The target is the anti-CBASS protein Acb1 from Risingsunvirus risingsun, possibly one domain of it: MGLGYIDVKLDSKQEDDLIRDLTTLGIKALPKGKYHCTVIYDKREELDKPLCDIDPEQVFEAHVVEVKPLGDALVFTMTSKDIYDEFRRLQEAGYQHSFPELLVHMSICYDFSAYDKLKVEQFMGRWIGRNIQFSRESLQPVKY
The starting binder is a nanobody (VHH) of 112 residues: EVQLVESGGGLVQAGGSLRLSCVASGINFSEEAFAWYRQPPGNERDWVATIYKSFLGYADSVKGRFTVSRDNAKNTLYLQMNSLEPEDTATYYCWDIRRFIWGQGTLVTVSS

Predicted structure:
């Protein structure tokens, strides 16, 4: 497996708030520690070492724009100058994103079609437009 | 050409109230999601409130004191701010979330 997956993790306190909001509405949240946003996904199997340094202390701000389906997940789509700048820095270091564009998003829950539409919309109202923060950037192997 | 214009800021004593307005032009106002943000002096913009359809969200620091509402006939978003504290001093911005359009801001100063 190649070493080409870089993500950032949702701020721990905001993650607690997110899990609480979902659980209060009867929506199954991901486990604590699983909320994250992909910065780059490079599926090349020949990547065997880091192409540049990353800083786990760096903070990346994002704004929640939309809550929508992506596959069988419900996701936040977000805007983030910070995440896009890091994506470009990683590309300049030699990483090649395996999709045409970076979609800045975070999976919120799965199997969302099983949930009451009104509760999902109530959740949307609490989070759309908020600023959220990511850190603890990490480089991981791509899994197939 | 979508444009957002905030107004209603000013100087107010602690414990007082202000009502901010944000007039939108060039959009179908009734289906849009809007947010209020504030930027205290020397700090970054922080989320204050969101209105999305009939749903409302508030930052913990303003919950129970601030109310967001809208008048679709006037294409106007409101922020009613009650029980103001010096910590509420900031430039307040409205934001059309989907179009990424910010207003110019209106300054609120809360004195003790």
């Amino acid at each position: 497996m190649g070493l080409g997956y870089i993500d950032v993790k949702l701020d721990s306190k905001q993650e607690d708030d997110l899990i609480r909001d979902l659980t209060t509405l009867g929506i199954k949240a991901l486990p604590k520690g699983k909320y994250h946003c992909t910065v780059i996904y490079d599926k090349r199997e020949e990547l065997d070492k880091p192409l540049c340094d990353i800083d786990p202390e760096q903070v990346f701000e994002a704004h929640v724009v939309e809550v929508k389906p992506l596959g069988d997940a419900l996701v936040f789509t977000m805007t983030s100058k910070d995440i896009y700048d890091e994506f470009r820095r990683l590309q300049e270091a030699g990483y090649q994103h395996s999709f045409p564009e970076l979609l800045v998003h975070m999976s919120i829950c799965y199997d969302f079609s099983a949930y009451d539409k009104l509760k999902v919309e109530q959740f949307m109202g609490r989070w759309i437009g908020r600023n959220i923060q990511f850190s603890r950037e990490s480089l991981q192997p791509v899994k197939y | 050409e979508v444009q957002l214009v905030e107004s209603g800021g000013g100087l107010v004593q602690a414990g007082g109230s202000l009502r901010l307005s944000c007039v939108a032009s060039g959009i179908n106002f009734s289906e849009e999601a809007f947010a209020w943000y504030r930027q205290p002096p020397g700090n970054e913009r922080d989320w204050v409130a969101t209105i999305y359809k009939s749903f409302l969200g508030y930052a913990d620091s303003v919950k129970g004191r601030f109310t967001v509402s809208r008048d679709n006939a006037k294409n106007t978003l409101y922020l009613q701010m009650n029980s103001l504290e010096p910590e509420d001093t900031a430039t307040y911005y409205c934001w059309d979330i989907r179009r990424f359009i910010w207003g110019q801001g209106t300054l609120v100063t809360v004195s003790s």

The site on Acb1 combined three kinds of surface. Its helices supplied K13, D17, R20, L118, E121, Q122, M124, G125 and R126, a largely charged and polar group with a few greasy members. Its strands supplied E61, H63, V64, V65, T79, G129, R130 and N131, and a loop added I128. Greasy side chains could bury themselves against the valines and I128, while polar ones could pair with the charged and hydrogen-bonding neighbors.

Every structure and every binding effect described here was inferred by computation; none was observed in an experiment. Residues are numbered sequentially along each chain, not by an antibody scheme. Each candidate was built from the running best, which at first was the starting binder. The model could not place that binder on the target reliably, so its contacts were unknown.

The first candidate carried F100W, a change in CDR3, the third binding loop of the nanobody. What F100 touched could not be said, because the starting pose was unreliable. The candidate was expected to be a weaker binder, so F100 stayed. W100 could not be placed reliably either, and the contacts therefore explain nothing. Tryptophan is larger than phenylalanine, and crowding is one possibility.

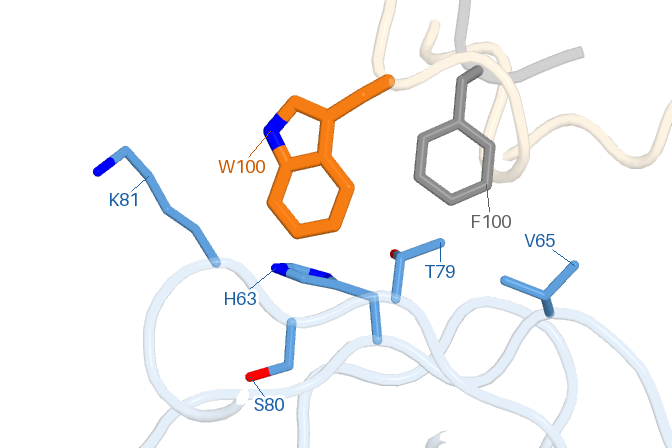
The F100W change, with the old side chain in gray, the new one in orange and target residues H63, V65, T79, S80 and K81 in blue. The close-ups each come from a single predicted structure, whose polar contacts are dashed; the text follows the consensus of the predictions, so the two can differ.

The next candidate paired G57P in CDR2, the second binding loop, with I97Y in CDR3. Neither G57 nor I97 had a dependable set of contacts in the running best. Computed binding went down, and the pair was dropped. The new pose was no more trustworthy than the old. Proline stiffens a backbone that glycine leaves flexible, and tyrosine is bulkier and more polar than isoleucine, so either change might have done the harm.

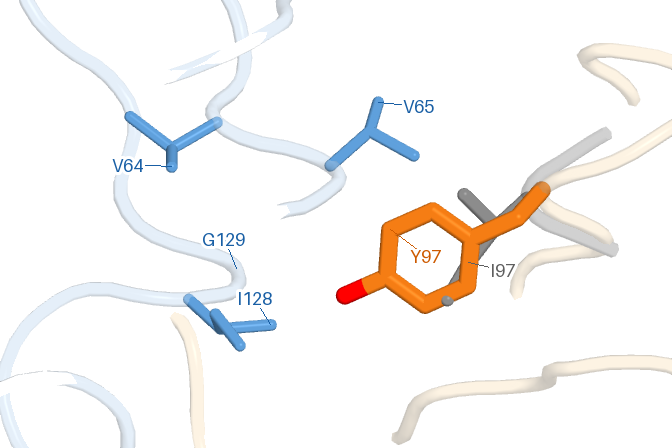
The I97Y change, with the old binder laid onto the new pose, near target residues V64, V65, I128 and G129.

F100Y came next, returning to CDR3 with a change that adds just a hydroxyl to the ring. The contacts of F100 were still undefined. This candidate was expected to be a stronger binder and became the running best. Y100 was now placed against the target's V65 and T79. A ring with a polar tip probably suited a spot where a greasy valine sits near a polar threonine.

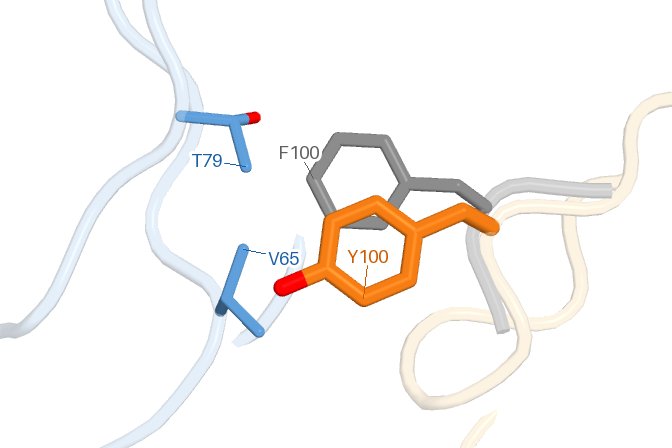
The F100Y change beside target residues V65 and T79.

In CDR1, the first binding loop, E32A replaced a charged side chain with a small, neutral one. E32 had made no lasting contact with the target. Computed binding nevertheless went down sharply, and E32 was kept. The variant could no longer be placed with confidence. The contacts do not explain so large a drop; the loss of the negative charge may have mattered indirectly.

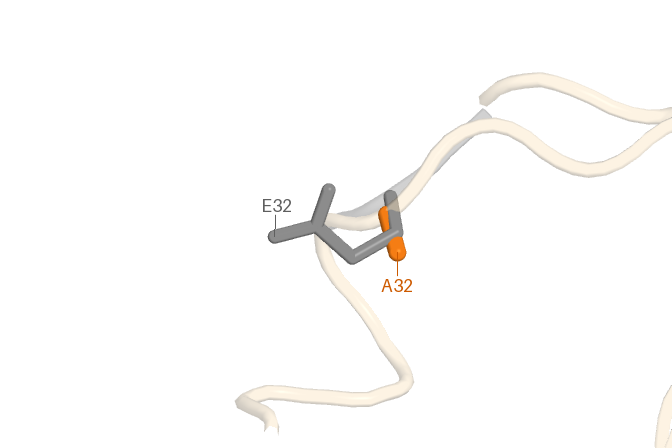
The E32A change, laid onto the earlier design's pose, with no target residue close enough to be drawn.

L56T was a CDR2 change from a greasy side chain to a smaller, polar one. L56 had made only slight contact with the target's G125. The candidate was expected to be a stronger binder, and it replaced the running best. T56 still touched the target lightly, at G125 and now R126. Elsewhere, the binder's E44 no longer sat close to the target's E61, a pairing of like charges. Threonine's polarity probably fitted this exposed, polar edge better than leucine did.

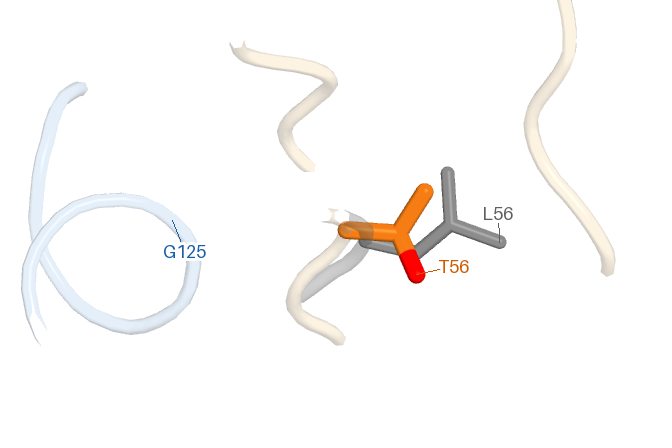
The L56T change near target residue G125.

Two changes arrived together in the following candidate: T56S in CDR2 and I97Y in CDR3. T56 lightly touched G125 and R126, whereas I97 was nestled against V65, I128 and G129. Computed binding fell a long way, and neither change was carried forward. No reliable pose remained. Putting a polar hydroxyl among greasy target residues is a plausible cause, but the pairing leaves the blame unassigned.

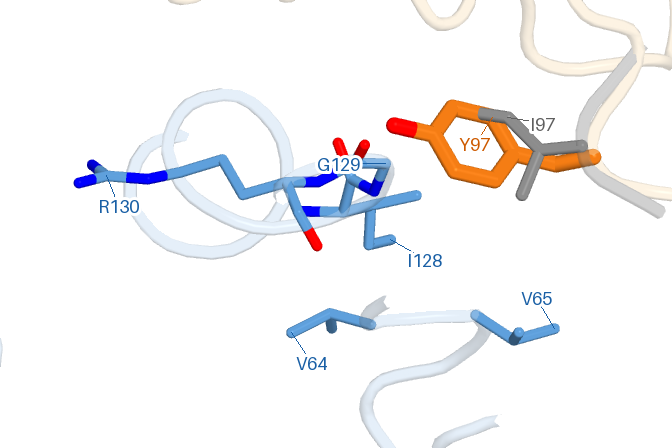
The I97Y change, laid onto the earlier design's pose, near target residues V64, V65, I128, G129 and R130.

I97Y then appeared beside T50I, a change at the start of CDR2. The side chain of T50 formed a hydrogen bond to the backbone of the target's I128, and I97 filled the greasy spot by V65, I128 and G129. The pair was expected to be a much weaker binder and was set aside. Its position on the target was no longer dependable. Isoleucine's side chain cannot form hydrogen bonds, so that link was probably lost, though I97Y may have contributed as well.

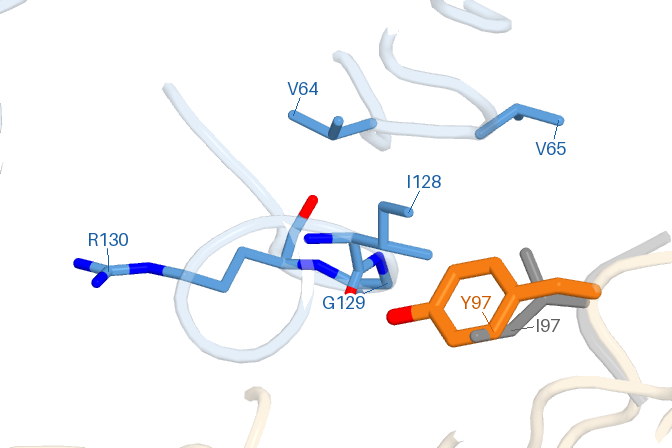
The I97Y change, laid onto the earlier design's pose, with target residues V64, V65, I128, G129 and R130.

F55L was a single change in CDR2, exchanging an aromatic ring for a smaller, branched greasy group. F55 had lain against E121 and Q122 on the target's helix. Computed binding went down by a large margin, so F55 remained. The new pose was not dependable. Leucine is still greasy, which suggests that the breadth of the ring mattered here, not greasiness alone.

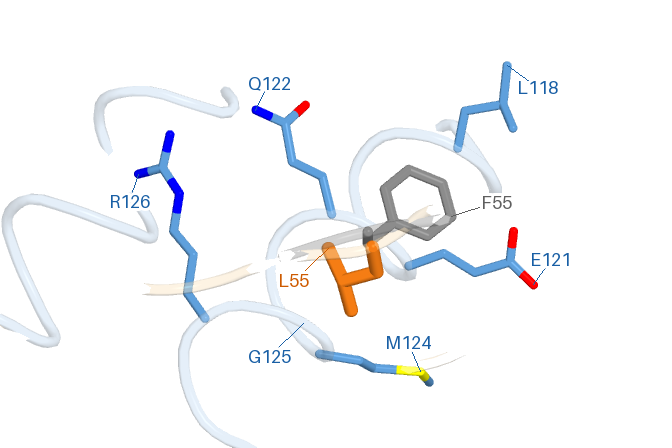
The F55L change, laid onto the earlier design's pose, near target residues L118, E121, Q122, M124, G125 and R126.

Another pair joined T56M in CDR2 to Y100V in CDR3. T56 had its light contact with G125 and R126, and Y100 leaned on T79. The candidate was expected to be a weaker binder, leaving the running best unchanged. M56 held no lasting contact, V100 still met T79, and the binder's E44 again came close to the like-charged E61. Both changes removed a hydroxyl, which may have suited these polar surroundings poorly, but their effects cannot be separated.

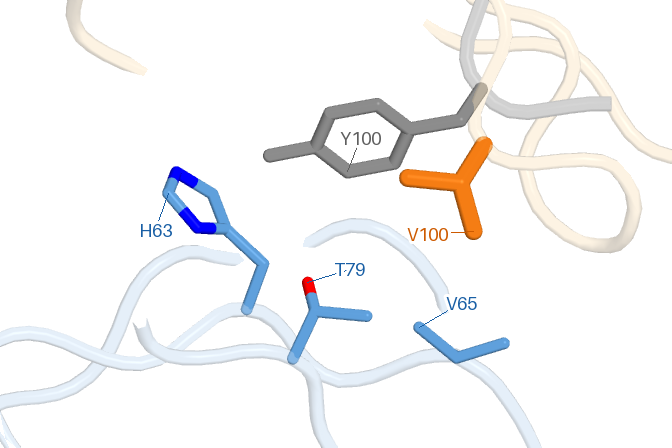
The Y100V change near target residues H63, V65 and T79.

T50Y and F55S altered two CDR2 positions at once. T50 supplied the side-chain hydrogen bond to the backbone of I128, while F55 covered E121 and Q122. Computed binding dropped heavily, and both old residues were retained. The modelled pose became unreliable. Tyrosine is far bulkier than threonine, and serine is far smaller than phenylalanine, so a poor fit at either position could be responsible.

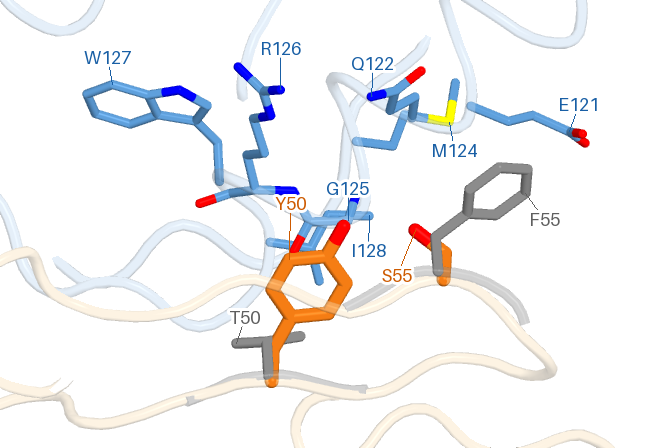
The T50Y and F55S changes, laid onto the earlier design's pose, near target residues E121, Q122, M124, G125, R126, W127 and I128.

F55L returned, this time with Y100R in CDR3. F55 rested on E121 and Q122, and Y100 on T79. The candidate was expected to be a weaker binder and was not kept. The nanobody settled in a different pose, where L55 met the target's P69 and Y115 and R100 held no lasting contact. Losing two aromatic rings probably loosened the original arrangement, but which loss counted more is unclear.

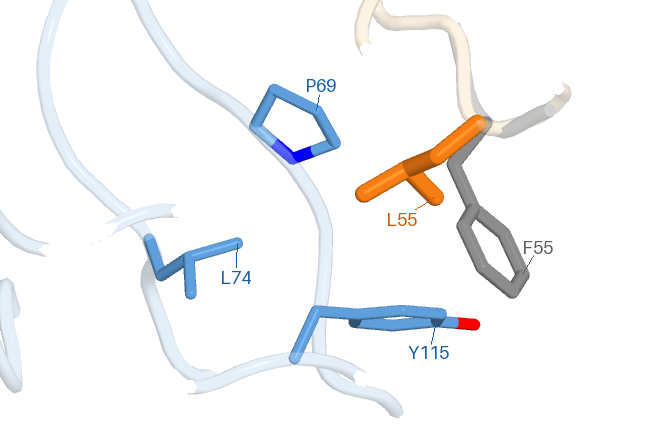
The F55L change, with the old binder laid onto the new pose, near target residues P69, L74 and Y115.

T56N exchanged one polar, uncharged CDR2 side chain for another. T56 had made slight contact with G125 and R126. Computed binding was essentially unchanged, and the running best kept T56. N56 still brushed G125, but not R126. The similar polarity of the two side chains probably explains the small effect.

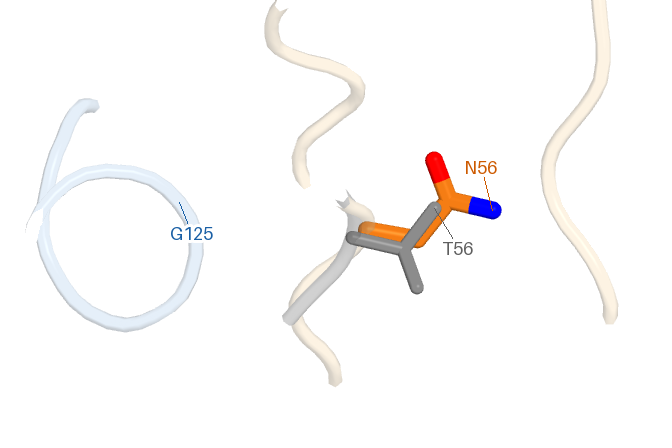
The T56N change near target residue G125.

T50I came back alongside Y100S. The side chain of T50 was hydrogen-bonded to the backbone of I128, and Y100 sat against T79. The pair was expected to be a much weaker binder, and it went no further. Neither new residue could be placed reliably. Isoleucine cannot replace the side-chain hydrogen bond, and serine offers far less surface than tyrosine; either shortfall, or both, might account for the drop.

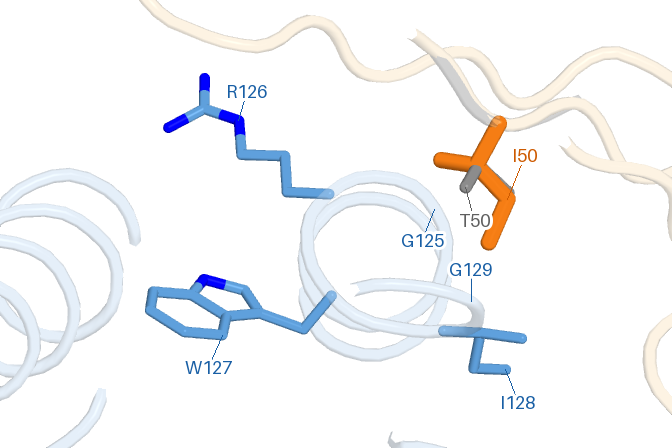
The T50I change, laid onto the earlier design's pose, near target residues G125, R126, W127, I128 and G129.

I97Y was then made alone. I97 was still lodged against V65, I128 and G129. Computed binding went down sharply, and I97 stayed. The nanobody moved to another pose, in which Y97 met the target's L3 and D48. With no partner change to share the blame, this result points to position 97 itself: a compact, greasy side chain probably suits V65 and I128 better than a bulky one with a polar hydroxyl.

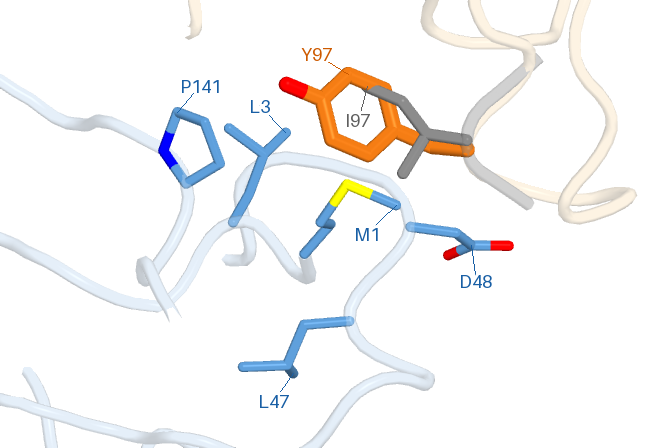
The I97Y change, with the old binder laid onto the new pose, near target residues M1, L3, L47, D48 and P141.

F55W enlarged the aromatic group in CDR2. F55 had covered E121 and Q122. The candidate was expected to be a weaker binder, and F55 was retained. W55 lay against the same two target residues, so the local contacts do not explain the decline. The binder's E44 did come close to the target's E61, and that repulsion between like charges may have contributed.

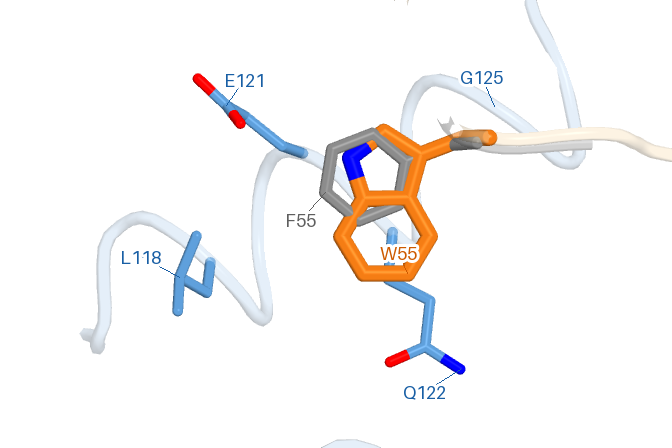
The F55W change near target residues L118, E121, Q122 and G125.

E31K in CDR1 was combined with Y100Q in CDR3. E31 had no lasting contact with the target, and Y100 rested on T79. The candidate was expected to be a stronger binder and became the running best. K31 still made no lasting contact, while Q100 stayed against T79 and added a hydrogen bond to it. That bond is a likely contributor, but the reversal of charge at position 31 came along with it, so neither change can claim the gain.

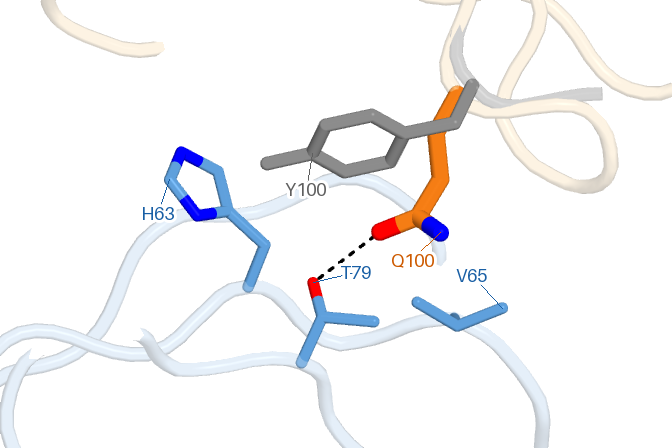
The Y100Q change near target residues H63, V65 and T79.

That candidate was the best overall, carrying F100Q, L56T and E31K relative to the start. It was expected to be a far stronger binder than the starting nanobody, and its modelled interface was held with moderate confidence.

The final binder: EVQLVESGGGLVQAGGSLRLSCVASGINFSKEAFAWYRQPPGNERDWVATIYKSFTGYADSVKGRFTVSRDNAKNTLYLQMNSLEPEDTATYYCWDIRRQIWGQGTLVTVSS

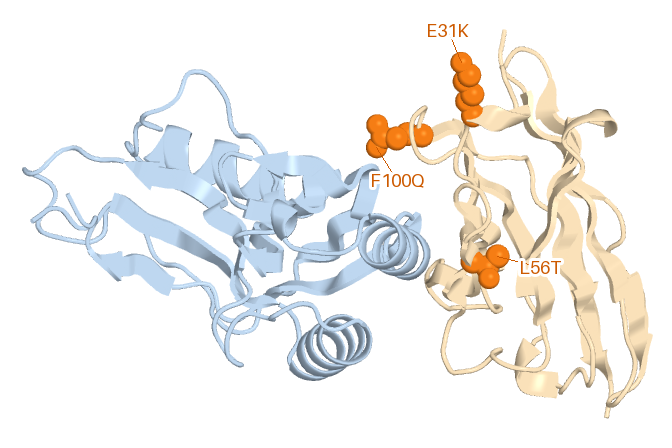
The whole final complex, with the target in pale blue, the binder in pale orange and the side chains that differ from the start as orange spheres.

What the predictions favor for this target is a greasy center ringed by specific polar contacts. Position 97 wants isoleucine or something similarly compact and greasy against V65, I128 and G129; tyrosine there did badly alone and in every pair. Position 55 wants phenylalanine over E121 and Q122, since leucine alone lost heavily and tryptophan lost less. Position 50 favors threonine, whose side chain bonds to the backbone of I128, though its replacements were tried only in pairs.

Position 100 favors a side chain that can both cover T79 and offer polarity. Tyrosine improved on phenylalanine, and glutamine did well alongside E31K. Position 56 favors a small polar residue, with threonine and asparagine about equal. E32 is best left alone, although its contacts do not say why. Proline at position 57 was never separated from I97Y, so it remains unsettled.

Unchanged residues carried much of the modelled interface too. Y37 and W95 lay against H63 and G129, W47 against R130, and Y52 against M124, G125 and I128. D46 hydrogen-bonded to N131, and K53 formed a salt bridge with E121. The main thing to avoid is like charge facing like charge: the binder's E44 near E61, D60 near D17 and K63 near R20 remained in the final model, and none of those three binder positions was varied.